Fitting a nanobody to a Hint domain

An exposed protein surface that mixes grease and charge is awkward to cover. Hydrophobic side chains offer something to bury, but the charged groups and backbone beside them give up water when a binder arrives and need new partners. The site here, on a Hint domain-containing protein from a Deltaproteobacteria bacterium, poses this problem: its strands carry leucines, a phenylalanine and two arginines, with acidic loops nearby.

The target sequence: MTTFARPPFAVARGTRRCMTGCLSGDSLIETVDGPLAIASLVGKSMPVLTRLPQHRIGFRLMTKTACAATGVPVVQVTFDNGQAVVVDRSHVFYAHGMVERPVESLRIDELLDTSFHFPAGYEFGRMDGSTEISAGGLRVQAIADAGTADVFTGIVNETGCYFATAGVLCKA

The starting binder, a 116-residue nanobody: EVQLVESGGGQVETGGSLRLSCQASGSTSSIYMMAWFRQRPGKEREFVATIVVKDGETTYGSSVKGRFTISRDNAKSTVYLQMNSLKPEDTAVYYCYADRDGRESWGQGTQVTVSS

Co-folded model of the target and the binder:
């Protein structure tokens, strides 16, 4: 099963380079060292929180984080937990059942997959961990144009995905 | 299952050094990464340092970067934490951690006390 597929040509510099997972640079992602802005990971290797098989979560190394495109249109996606992320329209979330869902096809009230087993006490946005995210999912509350931004992605070993601090699973 | 045993904790003066060891045993061949966490009095457990087994990549918490060094013995499933320039704020129970496909293993912890 392929994800949102684009023609094999790479989007050239100065147009969309980010095919599957670009966040604005200020977007926070969950790392072993707590929430960090994705732009701060440029030039670094950082274990990030990710989906593992059998509904488990854990840390895998995120490498080659880079500015994938500059000054591209972005949207703010707001969820029913009061959190938001700023992404380009080609970014991919996961709908219920781990079905890939590009932001460009995302709808208000769509339920995103959060059926993962978190370590005891884990809590997004905290260094100390805490309780699980709801098994009932994360619901899209709003999608709004947010101007333009530089956008970033990297490679996550083994899994190709990571959690934003907002609680949403993002395709890398 | 993986069992982790820490050693090397103790009491040291400010500015001193200690070296912690963590030996892994059991089903160690699939360990992805090993790490040190610590729990300071009255605080939640916090990240100190990690090393990815396959390629040796290391990452440090901001409060210890430049002072602590994590390393691994290539021939053994043993990880070390060299702690230099210790401060009273480093007083904590230090825990070894291993990740094997999302299956966490934690050691029992070793106490480090840094006196002023």
């Amino acid at each position: 099963m392929t994800t949102f597929a684009r023609p094999p040509f790479a989007v050239a510099r100065g147009t969309r380079r980010c095919m599957t997972g670009c966040l604005s640079g200020d977007s926070l992602i969950e790392t072993v060292d707590g929430p960090l802005a994705i732009a701060s990971l440029v030039g670094k290797s950082m274990p990030v929180l990710t989906r593992l098989p059998q509904h488990r979560i854990g840390f895998r190394l995120m490498t080659k984080t880079a500015c994938a495109a500059t000054g591209v249109p972005v949207v703010q996606v707001t969820f029913d937990n009061g959190q938001a992320v700023v992404v380009d329209r080609s970014h991919v979330f996961y709908a219920h059942g781990m079905v890939e869902r590009p932001v460009e096809s995302l709808r208000i009230d769509e339920l995103l997959d959060t059926s993962f087993h978190f370590p005891a006490g884990y809590e997004f946005g905290r260094m100390d961990g805490s309780t699980e995210i709801s098994a009932g999912g994360l619901r899209v509350q709003a999608i709004a144009d947010a101007g333009t931004a530089d956008v970033f992605t990297g490679i996550v070993n083994e899994t190709g995905c990571y959690f934003a601090t907002a609680g949403v699973l993002c395709k890398a | 299952e993986v069992q982790l045993v820490e050693s090397g904790g103790g009491q040291v003066e400010t500015g001193g050094s200690l070296r912690l060891s963590c030996q892994a045993s059991g089903s160690t061949s699939s360990i992805y990464m090993m790490a040190w966490f610590r729990q300071r009095p009255g605080k939640e457990r916090e990240f100190v340092a990690t090393i990815v087994v396959k390629d040796g990549e290391t990452t440090y918490g901001s409060s210890v970067k430049g002072r602590f060094t994590i390393s691994r013995d290539n021939a053994k499933s043993t990880v070390y934490l060299q702690m230099n320039s210790l401060k009273p704020e480093d007083t904590a129970v230090y825990y070894c951690y291993a990740d094997r496909d999302g299956r966490e293993s934690w050691g029992q912890g070793t106490q480090v006390t840094v006196s002023s």

Residues are numbered sequentially along each chain, without an antibody numbering scheme. Every structure and effect described here is a model's prediction, and no binding has been measured.

At the start, the nanobody's CDR1 and CDR2 loops lie against target residues 45 to 47 and 59 to 61, while its framework F47 covers the target's V32 and D33. From CDR3, D99 forms a salt bridge with the target's R60. Each design is built on the best one so far, called the template, and compared with it. All substitutions are in the nanobody.

The first design, Y32M in CDR1, is expected to be a much weaker binder. The tyrosine lies against the target's R60 and hydrogen bonds to the backbone of target L61. With methionine, the model finds no reliable way to dock the nanobody. A flexible, nonpolar chain probably cannot replace a flat ring tipped with a hydroxyl.

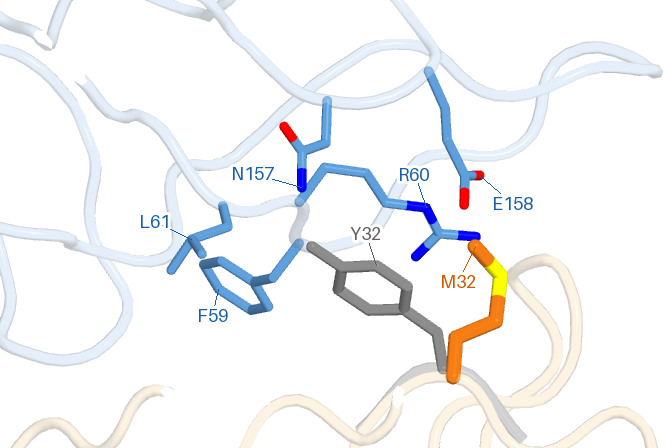
Y32M laid onto the template's pose near target F59, R60 and L61, with the old side chain in gray, the new one in orange and target residues in blue. Each close-up shows one of several predicted models, with close polar atoms joined by dashes; some don't hold up in repeat predictions, and the text doesn't count them.

D101E, in CDR3, is computed to be unfavorable. The aspartate only grazes the target's L52, R56 and R60, yet the glutamate version has no dependable pose. Since the charge is unchanged, the extra methylene may put the carboxylate where the loop cannot use it.

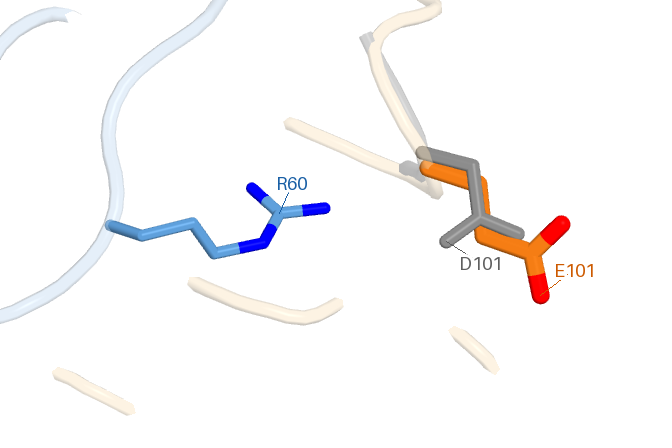
D101E laid onto the template's pose beside target R60.

R103F, also in CDR3, is expected to help. The arginine makes only glancing contact with the target's Q54 and R56, whereas phenylalanine settles against R56, and the nanobody's framework F37 gains contact with target V32. The substitution plausibly trades repulsion between two positive charges for a ring that an arginine can lie along. This design becomes the template.

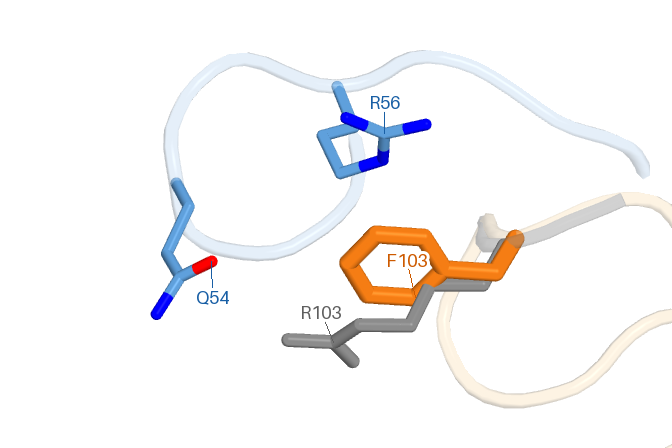
R103F with target Q54 and R56.

D101R is computed to be strongly unfavorable. The aspartate's light contacts with target L52, R56 and R60 give way to an uncertain docking. A long, positive side chain next to two target arginines is likely a poor match in both size and charge.

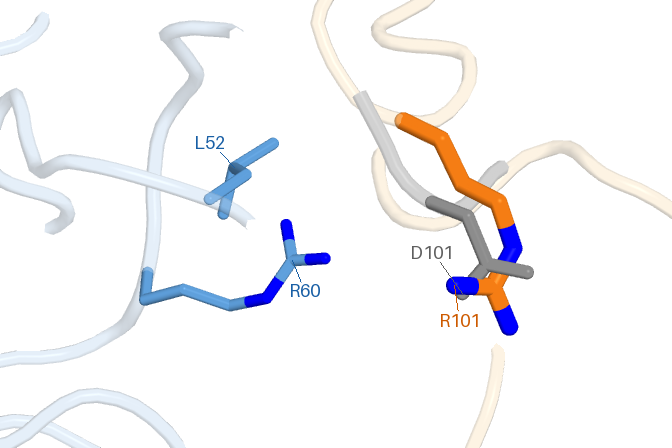
D101R with target L52 and R60.

In CDR2, T59N is expected to hurt badly. The threonine does two jobs, hydrogen bonding to the backbone of target S45 and resting on target M46 and P47. With asparagine, the complex cannot be placed reliably. An amide can form hydrogen bonds too, but its reach differs and it lacks threonine's methyl group, which may spoil both jobs.

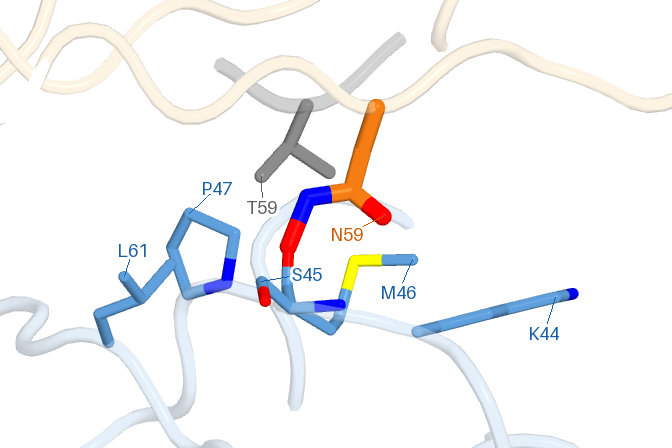
T59N with target S45, M46 and P47.

Combining E57G in CDR2 with D101H gives a design expected to be a far weaker binder. In the template, E57 leans on the target's L61 and D101 sits at the edge of target L52, R56 and R60; the variant has no convincing pose. Glycine removes a packing surface and histidine removes a negative charge, and either or both could be responsible.

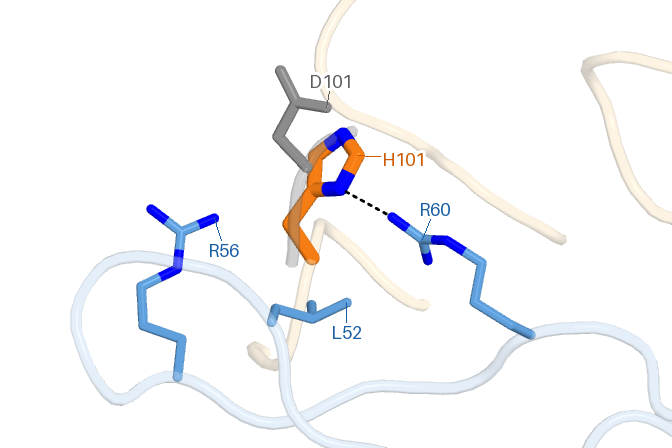
D101H with target L52, R56 and R60.

The CDR3 pair R100S and F103R is computed to be unfavorable. Position 100 has no lasting contact with the target as either residue. At 103, the ring on target R56 reverts to an arginine close to that same positive charge, and the nanobody's F37 loses target V32. Undoing R103F could account for the result, so the effect of the serine remains unknown.

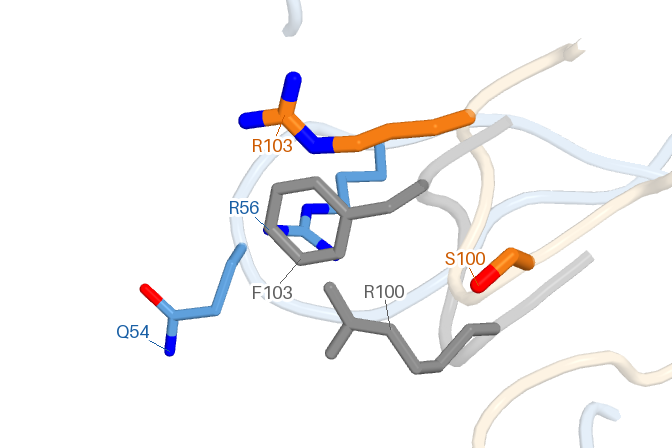
F103R and R100S, with target Q54 and R56.

Y97N, at the base of CDR3, is expected to hurt a great deal. The tyrosine just brushes the target's F59, but with asparagine the model cannot settle on a pose. So light a contact hardly explains the loss. The ring may also support the loop or help fill the space between the proteins.

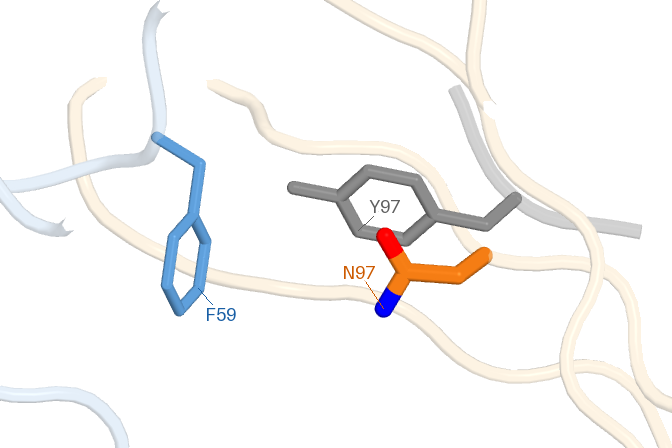
Y97N beside target F59.

With F103V, the nanobody is expected to be a weaker binder. Phenylalanine rests on the target's R56, while valine keeps no consistent contact. Being uncharged and hydrophobic is apparently not enough here, and the reach and flat face of the ring seem to matter.

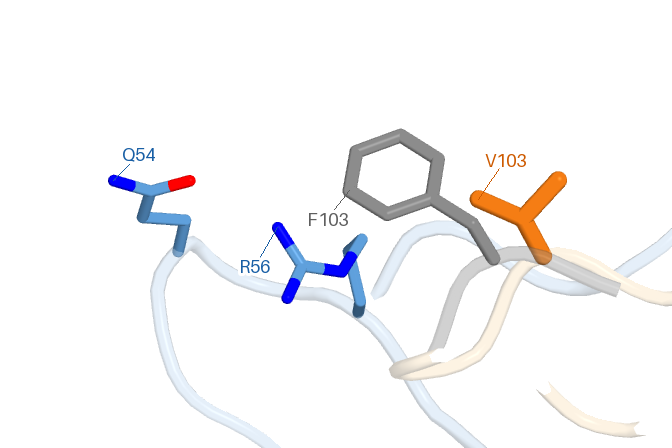
F103V with target Q54 and R56.

Y32W is computed to be highly unfavorable. Tyrosine's contact with target R60 and its hydrogen bond to the target's L61 backbone are replaced by no dependable arrangement. Tryptophan is aromatic and can donate a hydrogen bond, but it is wider and its donor points elsewhere, which may be why it cannot stand in.

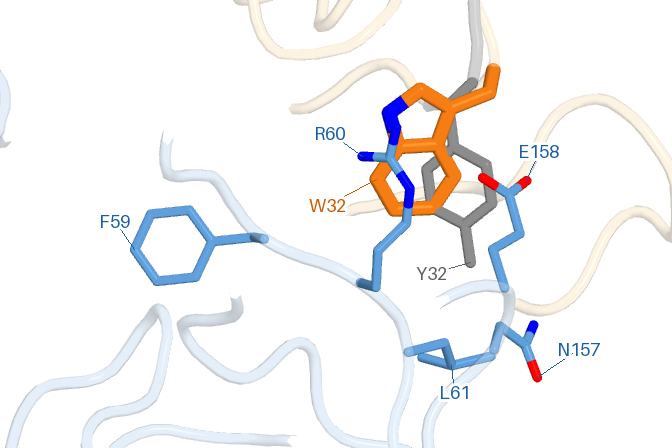
Y32W laid onto the template's pose near target F59, R60 and L61.

Y32L is expected to hurt severely. The docking again becomes uncertain once the tyrosine is gone from target R60 and L61. Leucine supplies hydrophobic bulk, but has neither a flat face for the arginine nor a polar tip for the backbone.

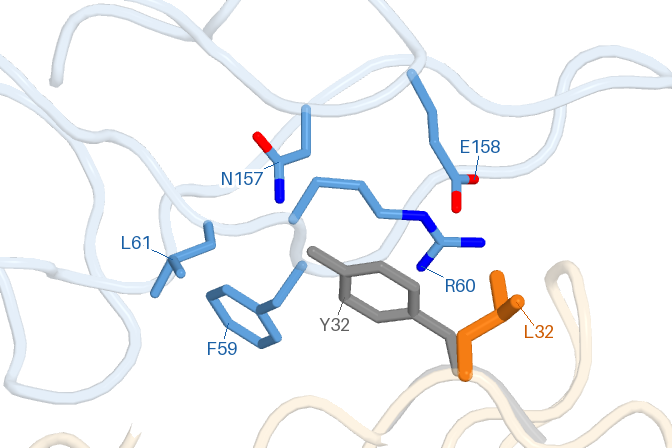
Y32L laid onto the template's pose near target F59, R60 and L61.

E57T is computed to be favorable. Both glutamate and threonine sit against the target's L61, so the contacts at this position do not explain the gain. One possibility is that a compact, uncharged residue is easier to hold against a leucine than a flexible acid that prefers water. E57T joins R103F in the template.

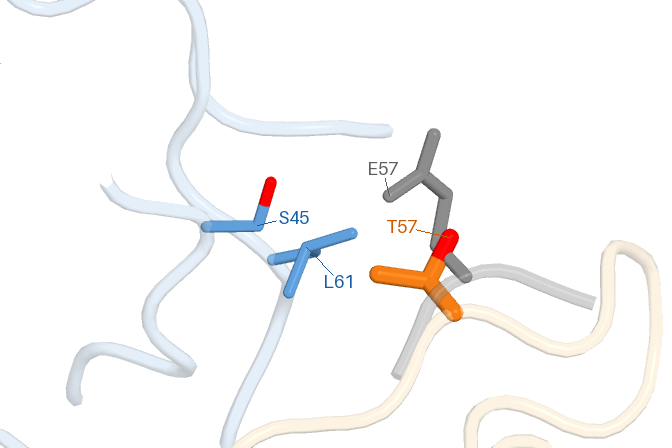
E57T with target S45 and L61.

M33D, in CDR1, is expected to make a much weaker binder. The methionine covers the target's P47 and F59, and the aspartate variant has no credible pose. Pressing a carboxylate against two nonpolar rings would strip it of water without offering a partner.

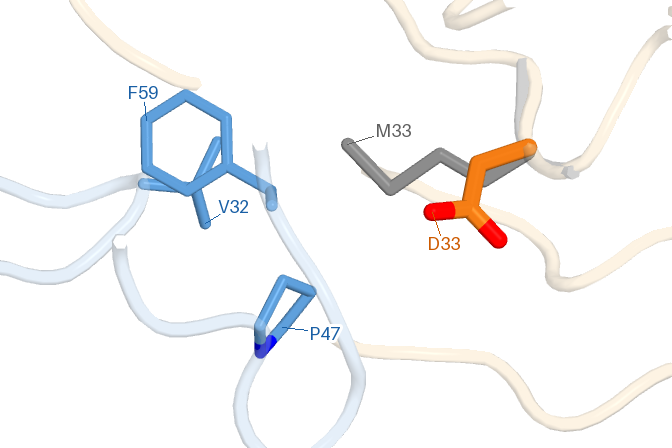
M33D laid onto the template's pose near target V32, P47 and F59.

Y32L, now on the template carrying T57, is again computed to be very unfavorable. Here the tyrosine keeps its contacts with target R60 and L61, and also touches target E158 and hydrogen bonds to target N157. Leucine leaves the docking unresolved, as might be expected of a side chain that can make neither hydrogen bond.

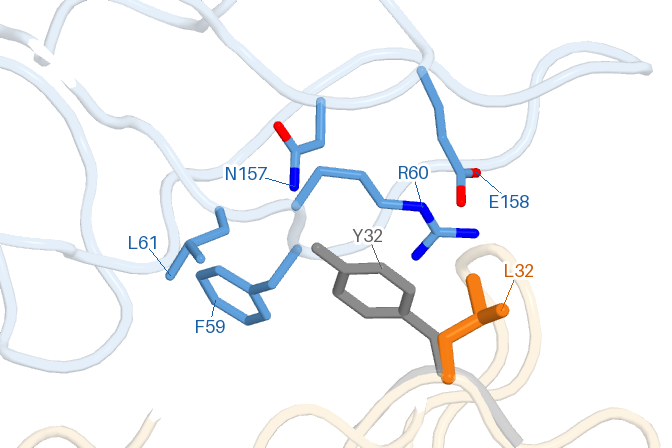
Y32L laid onto the template's pose near target R60, L61, N157 and E158.

Y32H is expected to hurt substantially. In place of tyrosine's contacts with target R60, L61, N157 and E158, the model offers no trustworthy pose. Histidine is both aromatic and polar, but it is shorter, and its nitrogens probably cannot reach the partners of the hydroxyl.

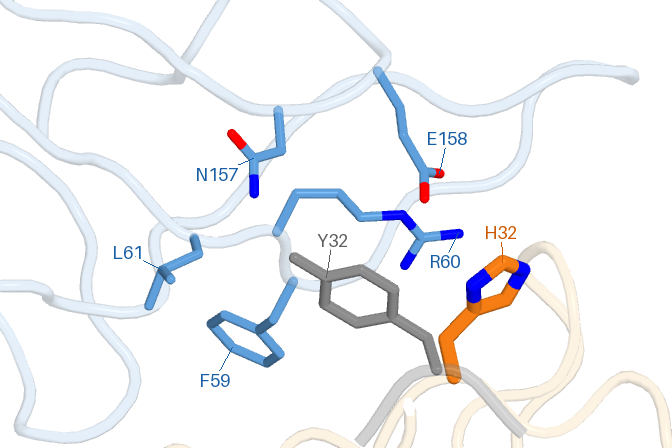
Y32H with target R60, L61, N157 and E158.

On this template, Y32W is expected to be a far weaker binder. This time the model does place the tryptophan, against target F59 and R60 and hydrogen bonded to the F59 backbone. However, tyrosine's bonds to target L61 and N157 are gone, as is the salt bridge from the nanobody's D99 to target R60. The larger ring seems to find room at the expense of the surrounding polar contacts.

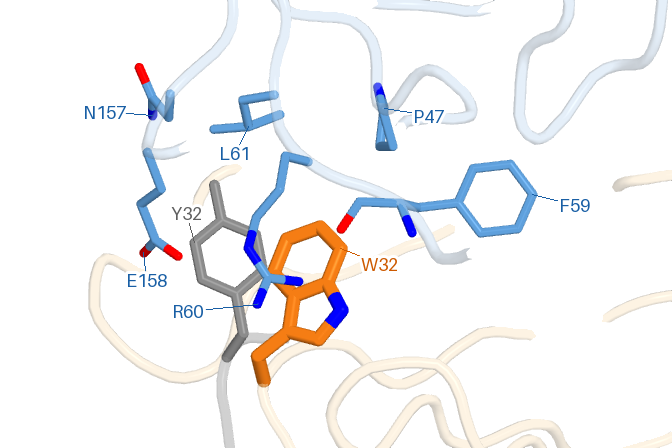
Y32W with target F59, R60, L61 and N157.

M33L together with E104F in CDR3 is expected to help. Leucine keeps methionine's contact with target P47 but gives up F59. At 104, the glutamate touches only target P119, whereas phenylalanine nestles among the target's G58, F59, F124 and M127. Burying a ring in that hydrophobic patch is an appealing explanation, but neither substitution is tested alone, so the credit belongs to the pair. Both enter the template.

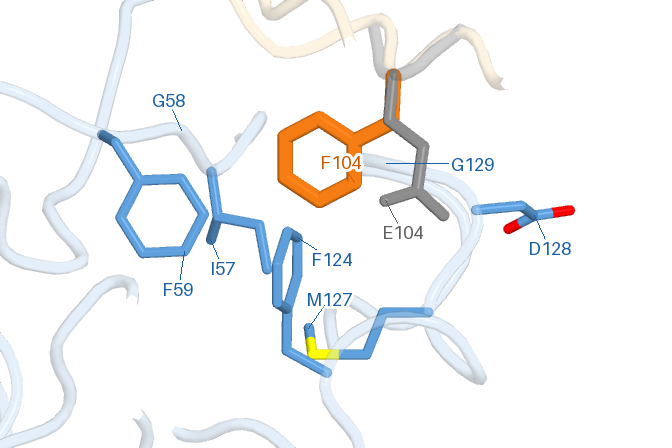
E104F with target G58, F59, F124 and M127, the old binder laid onto the new pose.

G102A, in CDR3, is computed to be strongly unfavorable. The glycine skims target L52, I57, G58, G129 and S130. Alanine touches target R56 and the nanobody's F104 picks up target Y122, but its V52, over in CDR2, loses target L61. Even a methyl group may be enough to shift the docking, or the loop may need a backbone shape that only glycine adopts easily. The template keeps its glycine.

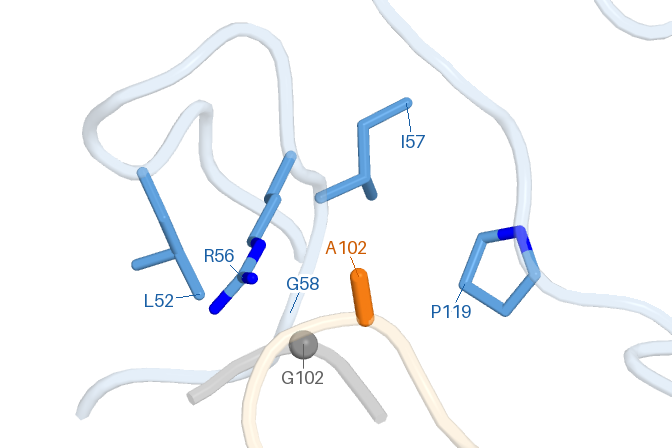
G102A with target L52, R56, I57 and G58.

The best design overall carries M33L, E57T, R103F and E104F. It is expected to be a much stronger binder than the starting nanobody, and its interface is predicted with confidence.

Its sequence: EVQLVESGGGQVETGGSLRLSCQASGSTSSIYLMAWFRQRPGKEREFVATIVVKDGTTTYGSSVKGRFTISRDNAKSTVYLQMNSLKPEDTAVYYCYADRDGFFSWGQGTQVTVSS

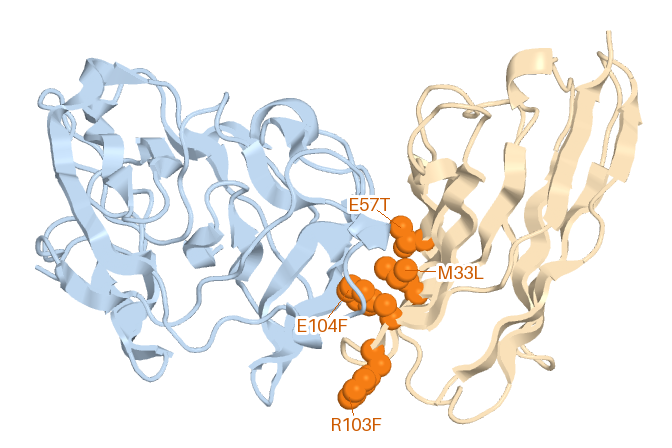
The final complex, with the target in pale blue, the nanobody in pale orange and the side chains that differ from the start as orange spheres.

For this target, the predictions favor a few exactly fitted polar contacts surrounded by hydrophobic cover. The binder needs tyrosine at 32, lying on target F59 and R60 and bonding to the L61 backbone, and threonine at 59, bonding to the S45 backbone beside target M46 and P47. Aspartate suits position 101, which in the final model forms a salt bridge with target R60, while the binder's D99 bonds to the target's F59 backbone.

Around these, the predictions favor an aromatic ring at 103 against target R56, a nonpolar residue at 33 over target P47, and threonine at 57 joining the binder's V52 on target L61. The target's F124 is surrounded by the binder's F37, Y97, F104 and W106, although the support for F104 comes only in combination with L33. The things to avoid are positive charge at 101 or 103 near the target's arginines, an acid at 33, a small polar residue at 97 and added bulk at G102. Even similar replacements for the binder's Y32, T59 and D101 are computed to be unfavorable.